Nanobody variants against a Burkholderia metallica NUDIX hydrolase

Target, a NUDIX hydrolase from Burkholderia metallica: MRERATVLCRRGDRILLVARSHARWALPGGRPKPDESLSDAARRELAEETGLACRNLRYLFRAAGKHKLHHVFLADLDAHAVARPSREIAHCAWFDRQAIASIDCSAPTPAIVELALDMTLDAPPVLFMIHVDAAQAVPTE

Starting nanobody: QLQLVESGGGLVQAGGSMRLSCAASRNIVNYAMGWHRQAPGKQRELVAKILYYFRIYADSVKGRFTISRDNTKNTVYLQMNSLKVEDTAVYYCAARLVFENRRYWGQGTQVTVSS

Predicted starting complex, target first:
Amino acid sequence: MRERATVLCRRGDRILLVARSHARWALPGGRPKPDESLSDAARRELAEETGLACRNLRYLFRAAGKHKLHHVFLADLDAHAVARPSREIAHCAWFDRQAIASIDCSAPTPAIVELALDMTLDAPPVLFMIHVDAAQAVPTE
Amino acid sequence: QLQLVESGGGLVQAGGSMRLSCAASRNIVNYAMGWHRQAPGKQRELVAKILYYFRIYADSVKGRFTISRDNTKNTVYLQMNSLKVEDTAVYYCAARLVFENRRYWGQGTQVTVSS
Repeated sequence: MRERATVLCRRGDRILLVARSHARWALPGGRPKPDESLSDAARRELAEETGLACRNLRYLFRAAGKHKLHHVFLADLDAHAVARPSREIAHCAWFDRQAIASIDCSAPTPAIVELALDMTLDAPPVLFMIHVDAAQAVPTE
Repeated sequence: QLQLVESGGGLVQAGGSMRLSCAASRNIVNYAMGWHRQAPGKQRELVAKILYYFRIYADSVKGRFTISRDNTKNTVYLQMNSLKVEDTAVYYCAARLVFENRRYWGQGTQVTVSS
């Protein structure tokens, strides 16, 4: 299963999603390069796809999709940062959570968003690490 | 609106097993369900969480506890094995409907692990 650094960016109750032309919306992210850590991949992919630099990046959990193992990071962004689509990304937009259920998202995206947000309600975001255990995440399709 | 009722707590010897249940008053398919615990003098902490097929555990219970649910019975379970005295706490069931921020809590069930 391919590994992916997947980045959750919050602005209030809104979540940043990206899309290639004619593609489903997804969280920013991508595969690590050879010898690249997942956290470095998360920072690089966020910058390459959206132009955003995060102040802090925190690992939340991992979740298995159909083809990918998502390593989900919470990005701490400057309040005035502006996302601009870059590289193969045609669109960046901030969605409230209810809109995420109604737009055409990649299959794991809505569940990953809700689980990540629920975890941020339980504990301080600092030093927060929990594993998705032997029970598998719901595969896409 | 949503009511949660925990059961299955009690006294158990260290090394023993116990299963907690949390009955919900309505369908739980779209709820993030979880177990939290609070020991005397400590803050409430997350134990385990389930949303759809995703299951998350605190490091202190990984490999010993298993969260599961039966959507036909609107019930979430916490199977606790290899119990330690440190697991002594009041255990609370929690639920949050996806897309909402409000979390619902049960009244808690006491688990006491004796040495």

The site centres on a target helix bearing acidic E114, D118 and D122 alongside hydrophobic L115 and M119. The starting binder meets it with CDR2 and CDR3, which also reach target F61 and R97, respectively. All structures and effects here are computed predictions, not measurements. Numbering is sequential along each chain rather than by an antibody scheme, and all substitutions are in the binder.

The Y57K+R96E change is predicted to greatly decrease affinity for the target. Binder Y57 only grazes target H131 and D133, whereas binder R96 forms salt bridges with target E114 and D118. The variant cannot be placed reliably. Repulsion between the new glutamate and those acids is a likely cause, though neither substitution is isolated.

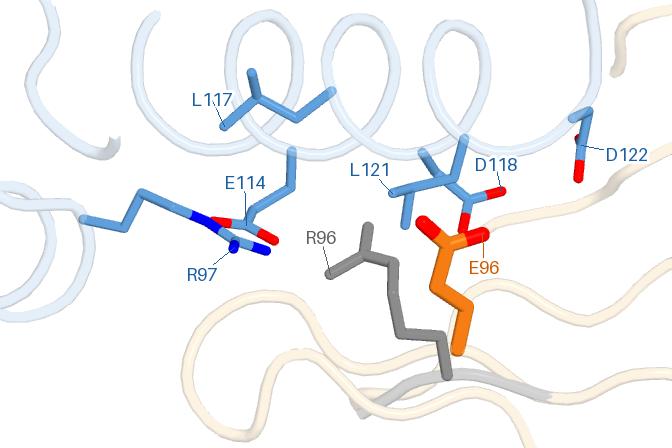
R96E, overlaid on the earlier pose near target E114 and D118, with the old side chain gray, the new one orange and target residues blue. Throughout, dashed lines are the polar contacts of just the one model drawn; the discussion ignores those that don't recur across predictions.

Modelling V98K+R103V suggests far poorer binding. Binder V98 rests against target E114, and binder R103 pairs with target D118 and D122 while touching L121. No dependable complex emerges, plausibly because valine cannot keep those salt bridges, although the longer lysine may also fit badly.

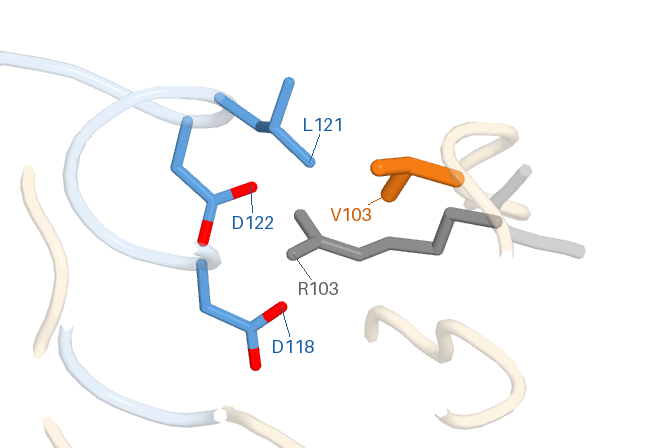
R103V beside target D118, L121 and D122.

For F99S+R103Y, predicted affinity falls far below the running best, still the starting design. Binder F99 lies against target R97, Q98, A101 and E114. Serine offers much less packing surface and tyrosine removes the charge at 103, but the variant's placement is too uncertain to show which matters.

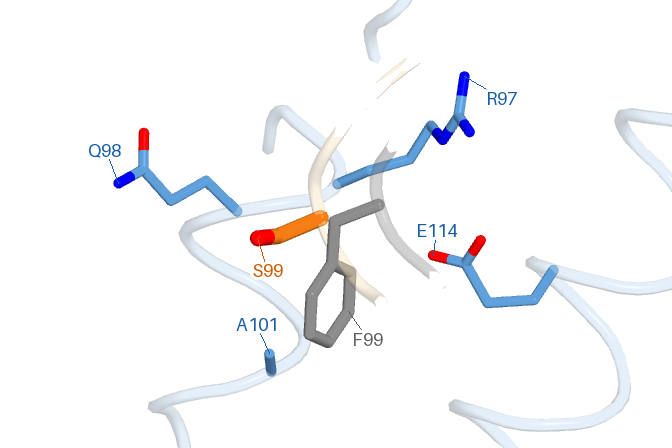
F99S among target R97, Q98, A101 and E114.

The I56S+N101V change sharply lowers computed affinity. Binder I56 sits on hydrophobic target F61, L115, M119 and I130, while binder N101 hydrogen-bonds to target R97. The new binding mode is unresolved, but serine probably covers that patch poorly, and a valine side chain cannot hydrogen-bond.

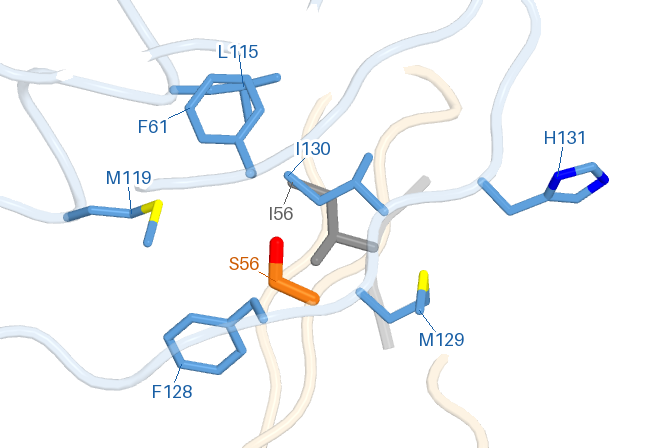
I56S facing target F61, L115, M119 and I130.

Modelling Y57V suggests essentially unchanged binding, and the substitution is not kept. Tyrosine brushes target H131 and D133, and valine is just as lightly engaged with target I130, H131 and V132, consistent with a peripheral position.

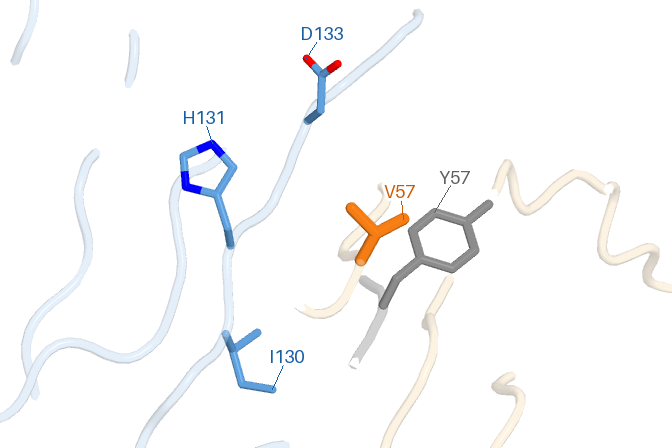
Y57V near target I130, H131 and D133.

For Y53F+R96L, predicted affinity declines from the running best, with no reliable docking. Phenylalanine retains the ring that binder Y53 lays on target A137 and V138. Leucine cannot pair with target E114 and D118, making it the likelier, though unproven, cause.

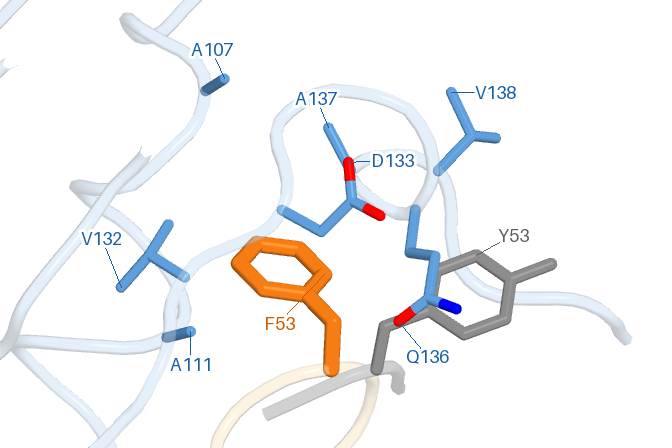
Y53F near target Q136, A137 and V138.

The I56H change alone is predicted to greatly decrease affinity. The histidine's contacts cannot be assigned, but a polar, flat ring presumably suits target F61, L115 and M119 less well than the branched hydrocarbon of isoleucine. This reading also fits the earlier serine variant.

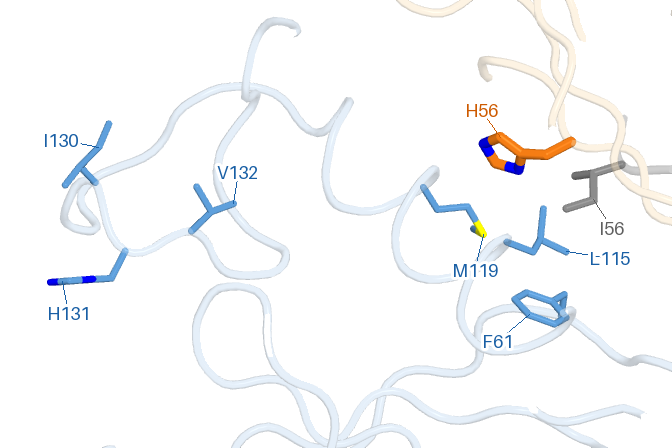
I56H beside target F61, L115, M119 and I130.

Modelling F54K+R103L suggests much weaker binding and yields no trustworthy arrangement. Binder F54 touches nonpolar target A63, A111 and L115, where lysine's charge would be costly to bury. Leucine at 103 also forfeits the pairing with target D118 and D122, so either could be responsible.

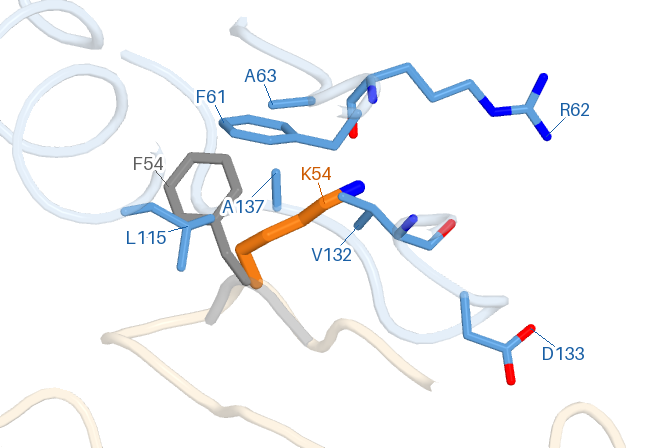
F54K, overlaid on the earlier pose near target F61, A63 and L115.

For Y57S+R103I, computed affinity drops below the running best, and the binder's position is uncertain. Since position 57 tolerates valine, suspicion falls on the loss of the arginine's salt bridges to target D118 and D122, although serine is not tested alone.

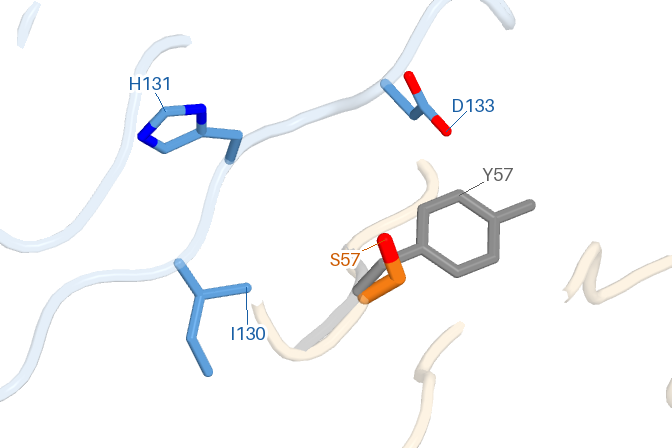
Y57S, overlaid on the earlier pose near target I130, H131 and D133.

The K49E+E100W change is expected to weaken binding severely. Binder K49 lies along target L115 and M119 and pairs with D118 and D122, while binder E100 hydrogen-bonds to target R97 through its backbone. The variant has no settled placement. Charge reversal beside the aspartates is a plausible reason, and tryptophan's bulk may contribute.

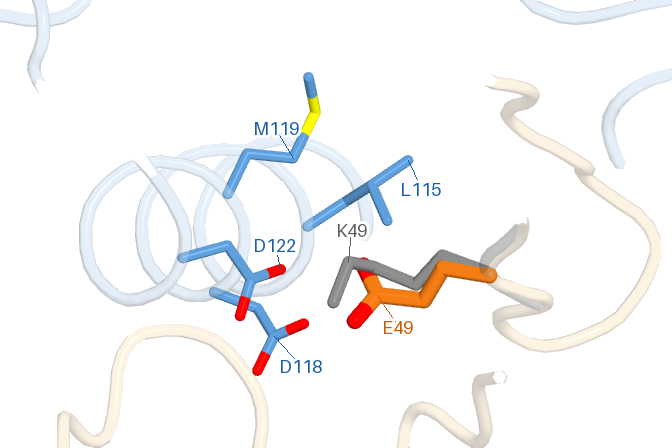
K49E, overlaid on the earlier pose near target L115, D118, M119 and D122.

Modelling F99W suggests poorer binding. Phenylalanine fits against target R97, Q98 and A101 while its backbone hydrogen-bonds to target E114. The larger indole may crowd this spot, though its contacts cannot be read with confidence.

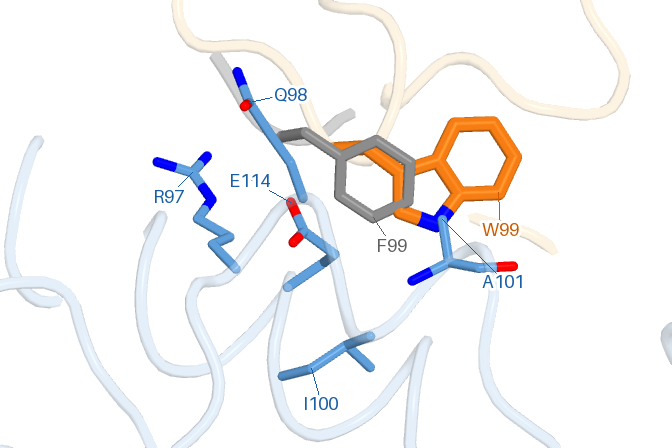
F99W among target R97, Q98, A101 and E114.

For F54I+R103Y, predicted affinity shows a large decline, and the complex is poorly defined. Isoleucine preserves the hydrophobic character that meets target A63 and L115 but changes the shape. Tyrosine again leaves target D118 and D122 without a positive partner at binder position 103, a possible common cause in these variants.

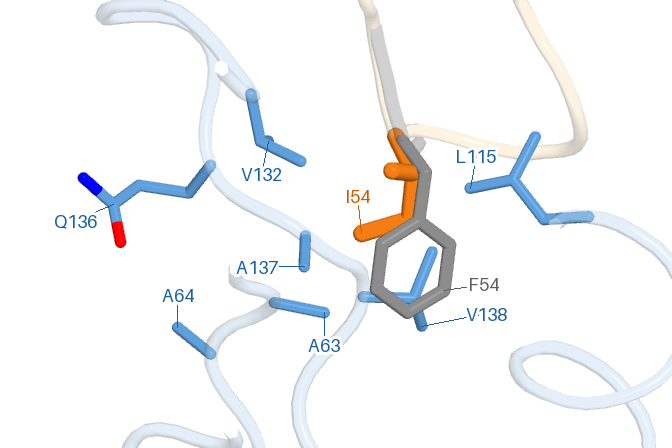
F54I, overlaid on the earlier pose near target A63, A64 and L115.

The F99V change increases predicted affinity and becomes the running best. Valine keeps the packing against target R97 and Q98 and the backbone hydrogen bond to E114, while giving up packing against A101 and E114. Elsewhere, binder L51 trades target E114 for A111, and binder Y53 and F54 gain target G65 and A64, respectively. A compact nonpolar side chain may let the binder settle better, which would fit the declines with tryptophan and, less directly, serine.

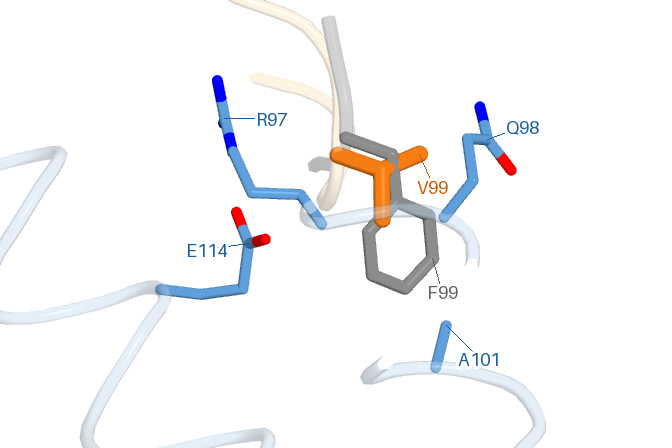
F99V among target R97, Q98, A101 and E114.

Modelling Y53D+R55T on this background suggests far better binding, and both are carried forward. Binder Y53 leans on target G65, whereas aspartate only skims A64, G65 and K66. Binder R55 has no persistent contact, but threonine makes a backbone-to-backbone hydrogen bond with A64 in a target strand. Binder K49, L51 and I56 gain packing with target L115, E114 and A63, respectively, as binder F54 leaves target A63, A64 and L115. Shorter side chains may let CDR2 approach the strand, though neither substitution can be credited alone.

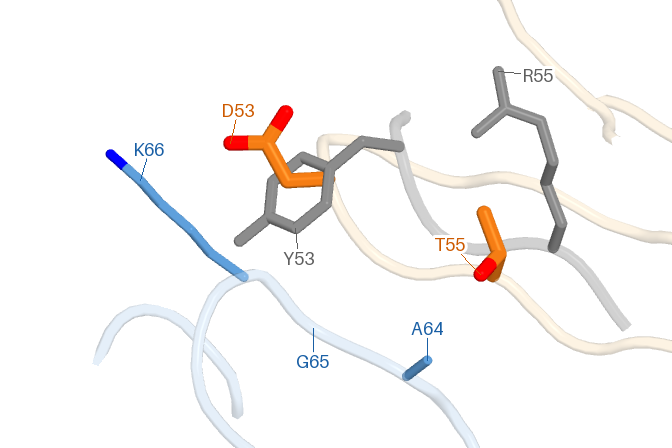
Y53D+R55T beside target A64, G65 and K66.

The A32K+K49W change greatly decreases computed affinity. Binder A32 is only just in contact with target D118, and binder K49 bridges to target D118 and D122. No clear binding mode remains. Tryptophan removes that charge pairing and adds bulk, and lysine at 32 apparently fails to compensate or itself crowds the helix.

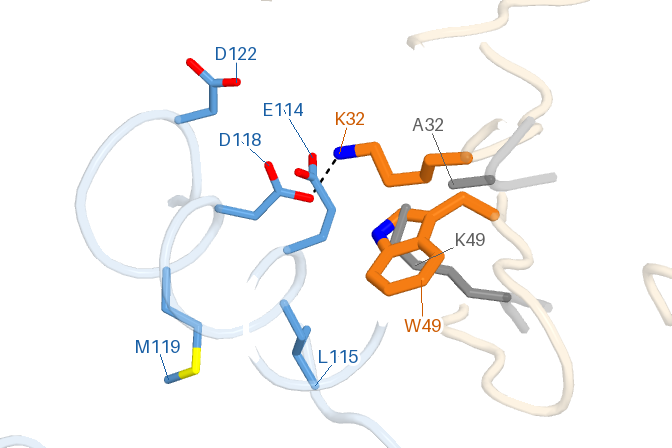
A32K+K49W facing target L115, D118, M119 and D122.

Modelling F54V suggests about the same binding, so phenylalanine stays. Its ring now contacts target G65, P108 and A111, while valine contacts P108, A111 and L115, with small contact changes in CDR3. A smaller hydrophobic group appears sufficient on this background.

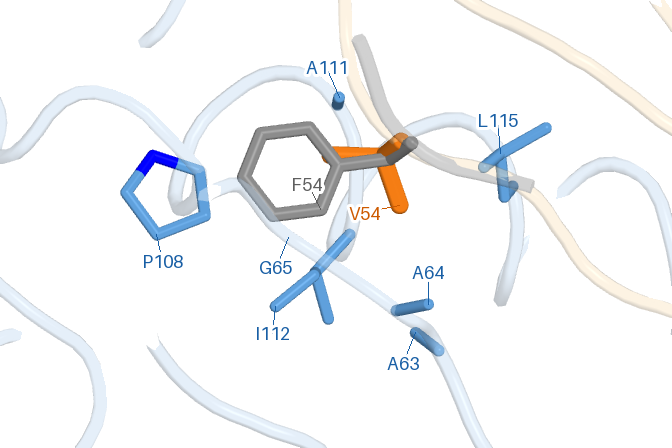
F54V near target G65, P108, A111 and L115.

For T55P+Y57M, predicted affinity falls far below the running best. The backbone hydrogen bond to target A64 disappears, and binder K49, I56 and R96 lose packing with target M119, L115 and L117, respectively. Neither residue at 57 engages the target steadily. Proline, which lacks an amide hydrogen and restricts the backbone, is therefore the more probable cause.

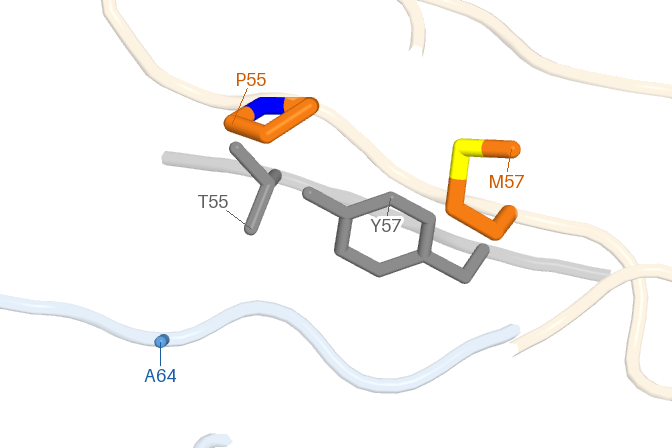
T55P+Y57M with target A64.

The N101L+R103K change is predicted to increase affinity, and both are retained. Binder position 101 exchanges a hydrogen bond to target R97 for hydrophobic contact with target L117, and binder E100 loses its backbone bond to R97. Binder R103 pairs with target D122, bonds to the D118 backbone and touches L121, whereas lysine forms salt bridges with both aspartates. The gain may reflect the new packing, the charge pairing or both.

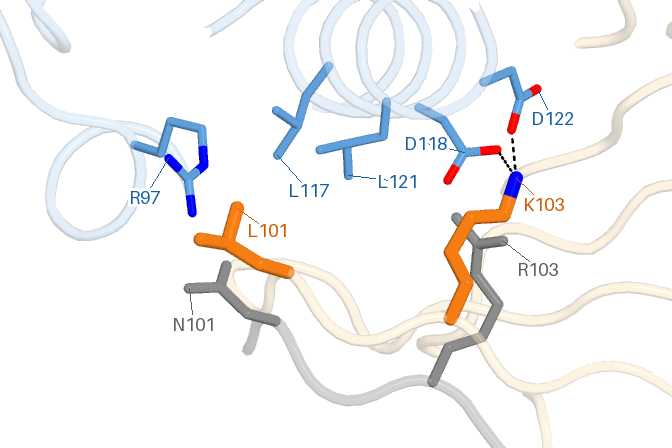
N101L+R103K beside target R97, L117, D118, L121 and D122.

The best design overall carries Y53D+R55T+F99V+N101L+R103K. It has a confidently modelled interface and is predicted to bind far better than the start.

Final nanobody: QLQLVESGGGLVQAGGSMRLSCAASRNIVNYAMGWHRQAPGKQRELVAKILYDFTIYADSVKGRFTISRDNTKNTVYLQMNSLKVEDTAVYYCAARLVVELRKYWGQGTQVTVSS

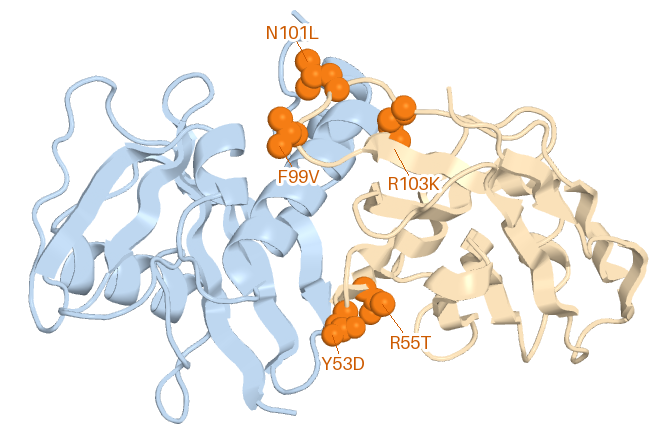
The final complex, with the target pale blue, the binder pale orange and side chains that differ from the start as orange spheres.

The predictions favor a binder that meets target E114, D118 and D122 with positive side chains, here K49, R96 and K103. Beside these charges, they favor nonpolar contact: binder I56 on target F61, A63 and L115, phenylalanine or valine at 54 on target P108 and A111, and compact valine at 99 by target Q98. They also favor a backbone at binder position 55 that can hydrogen-bond to target A64, as seen with D53 and T55 together, and binder L101 on target L117, seen only with K103. Binder position 57 appears to contribute little. The changes to avoid are polar residues at 56, a larger ring at 99 and, on the evidence of paired substitutions, proline at 55 and any loss or reversal of the positive charges facing the acidic helix.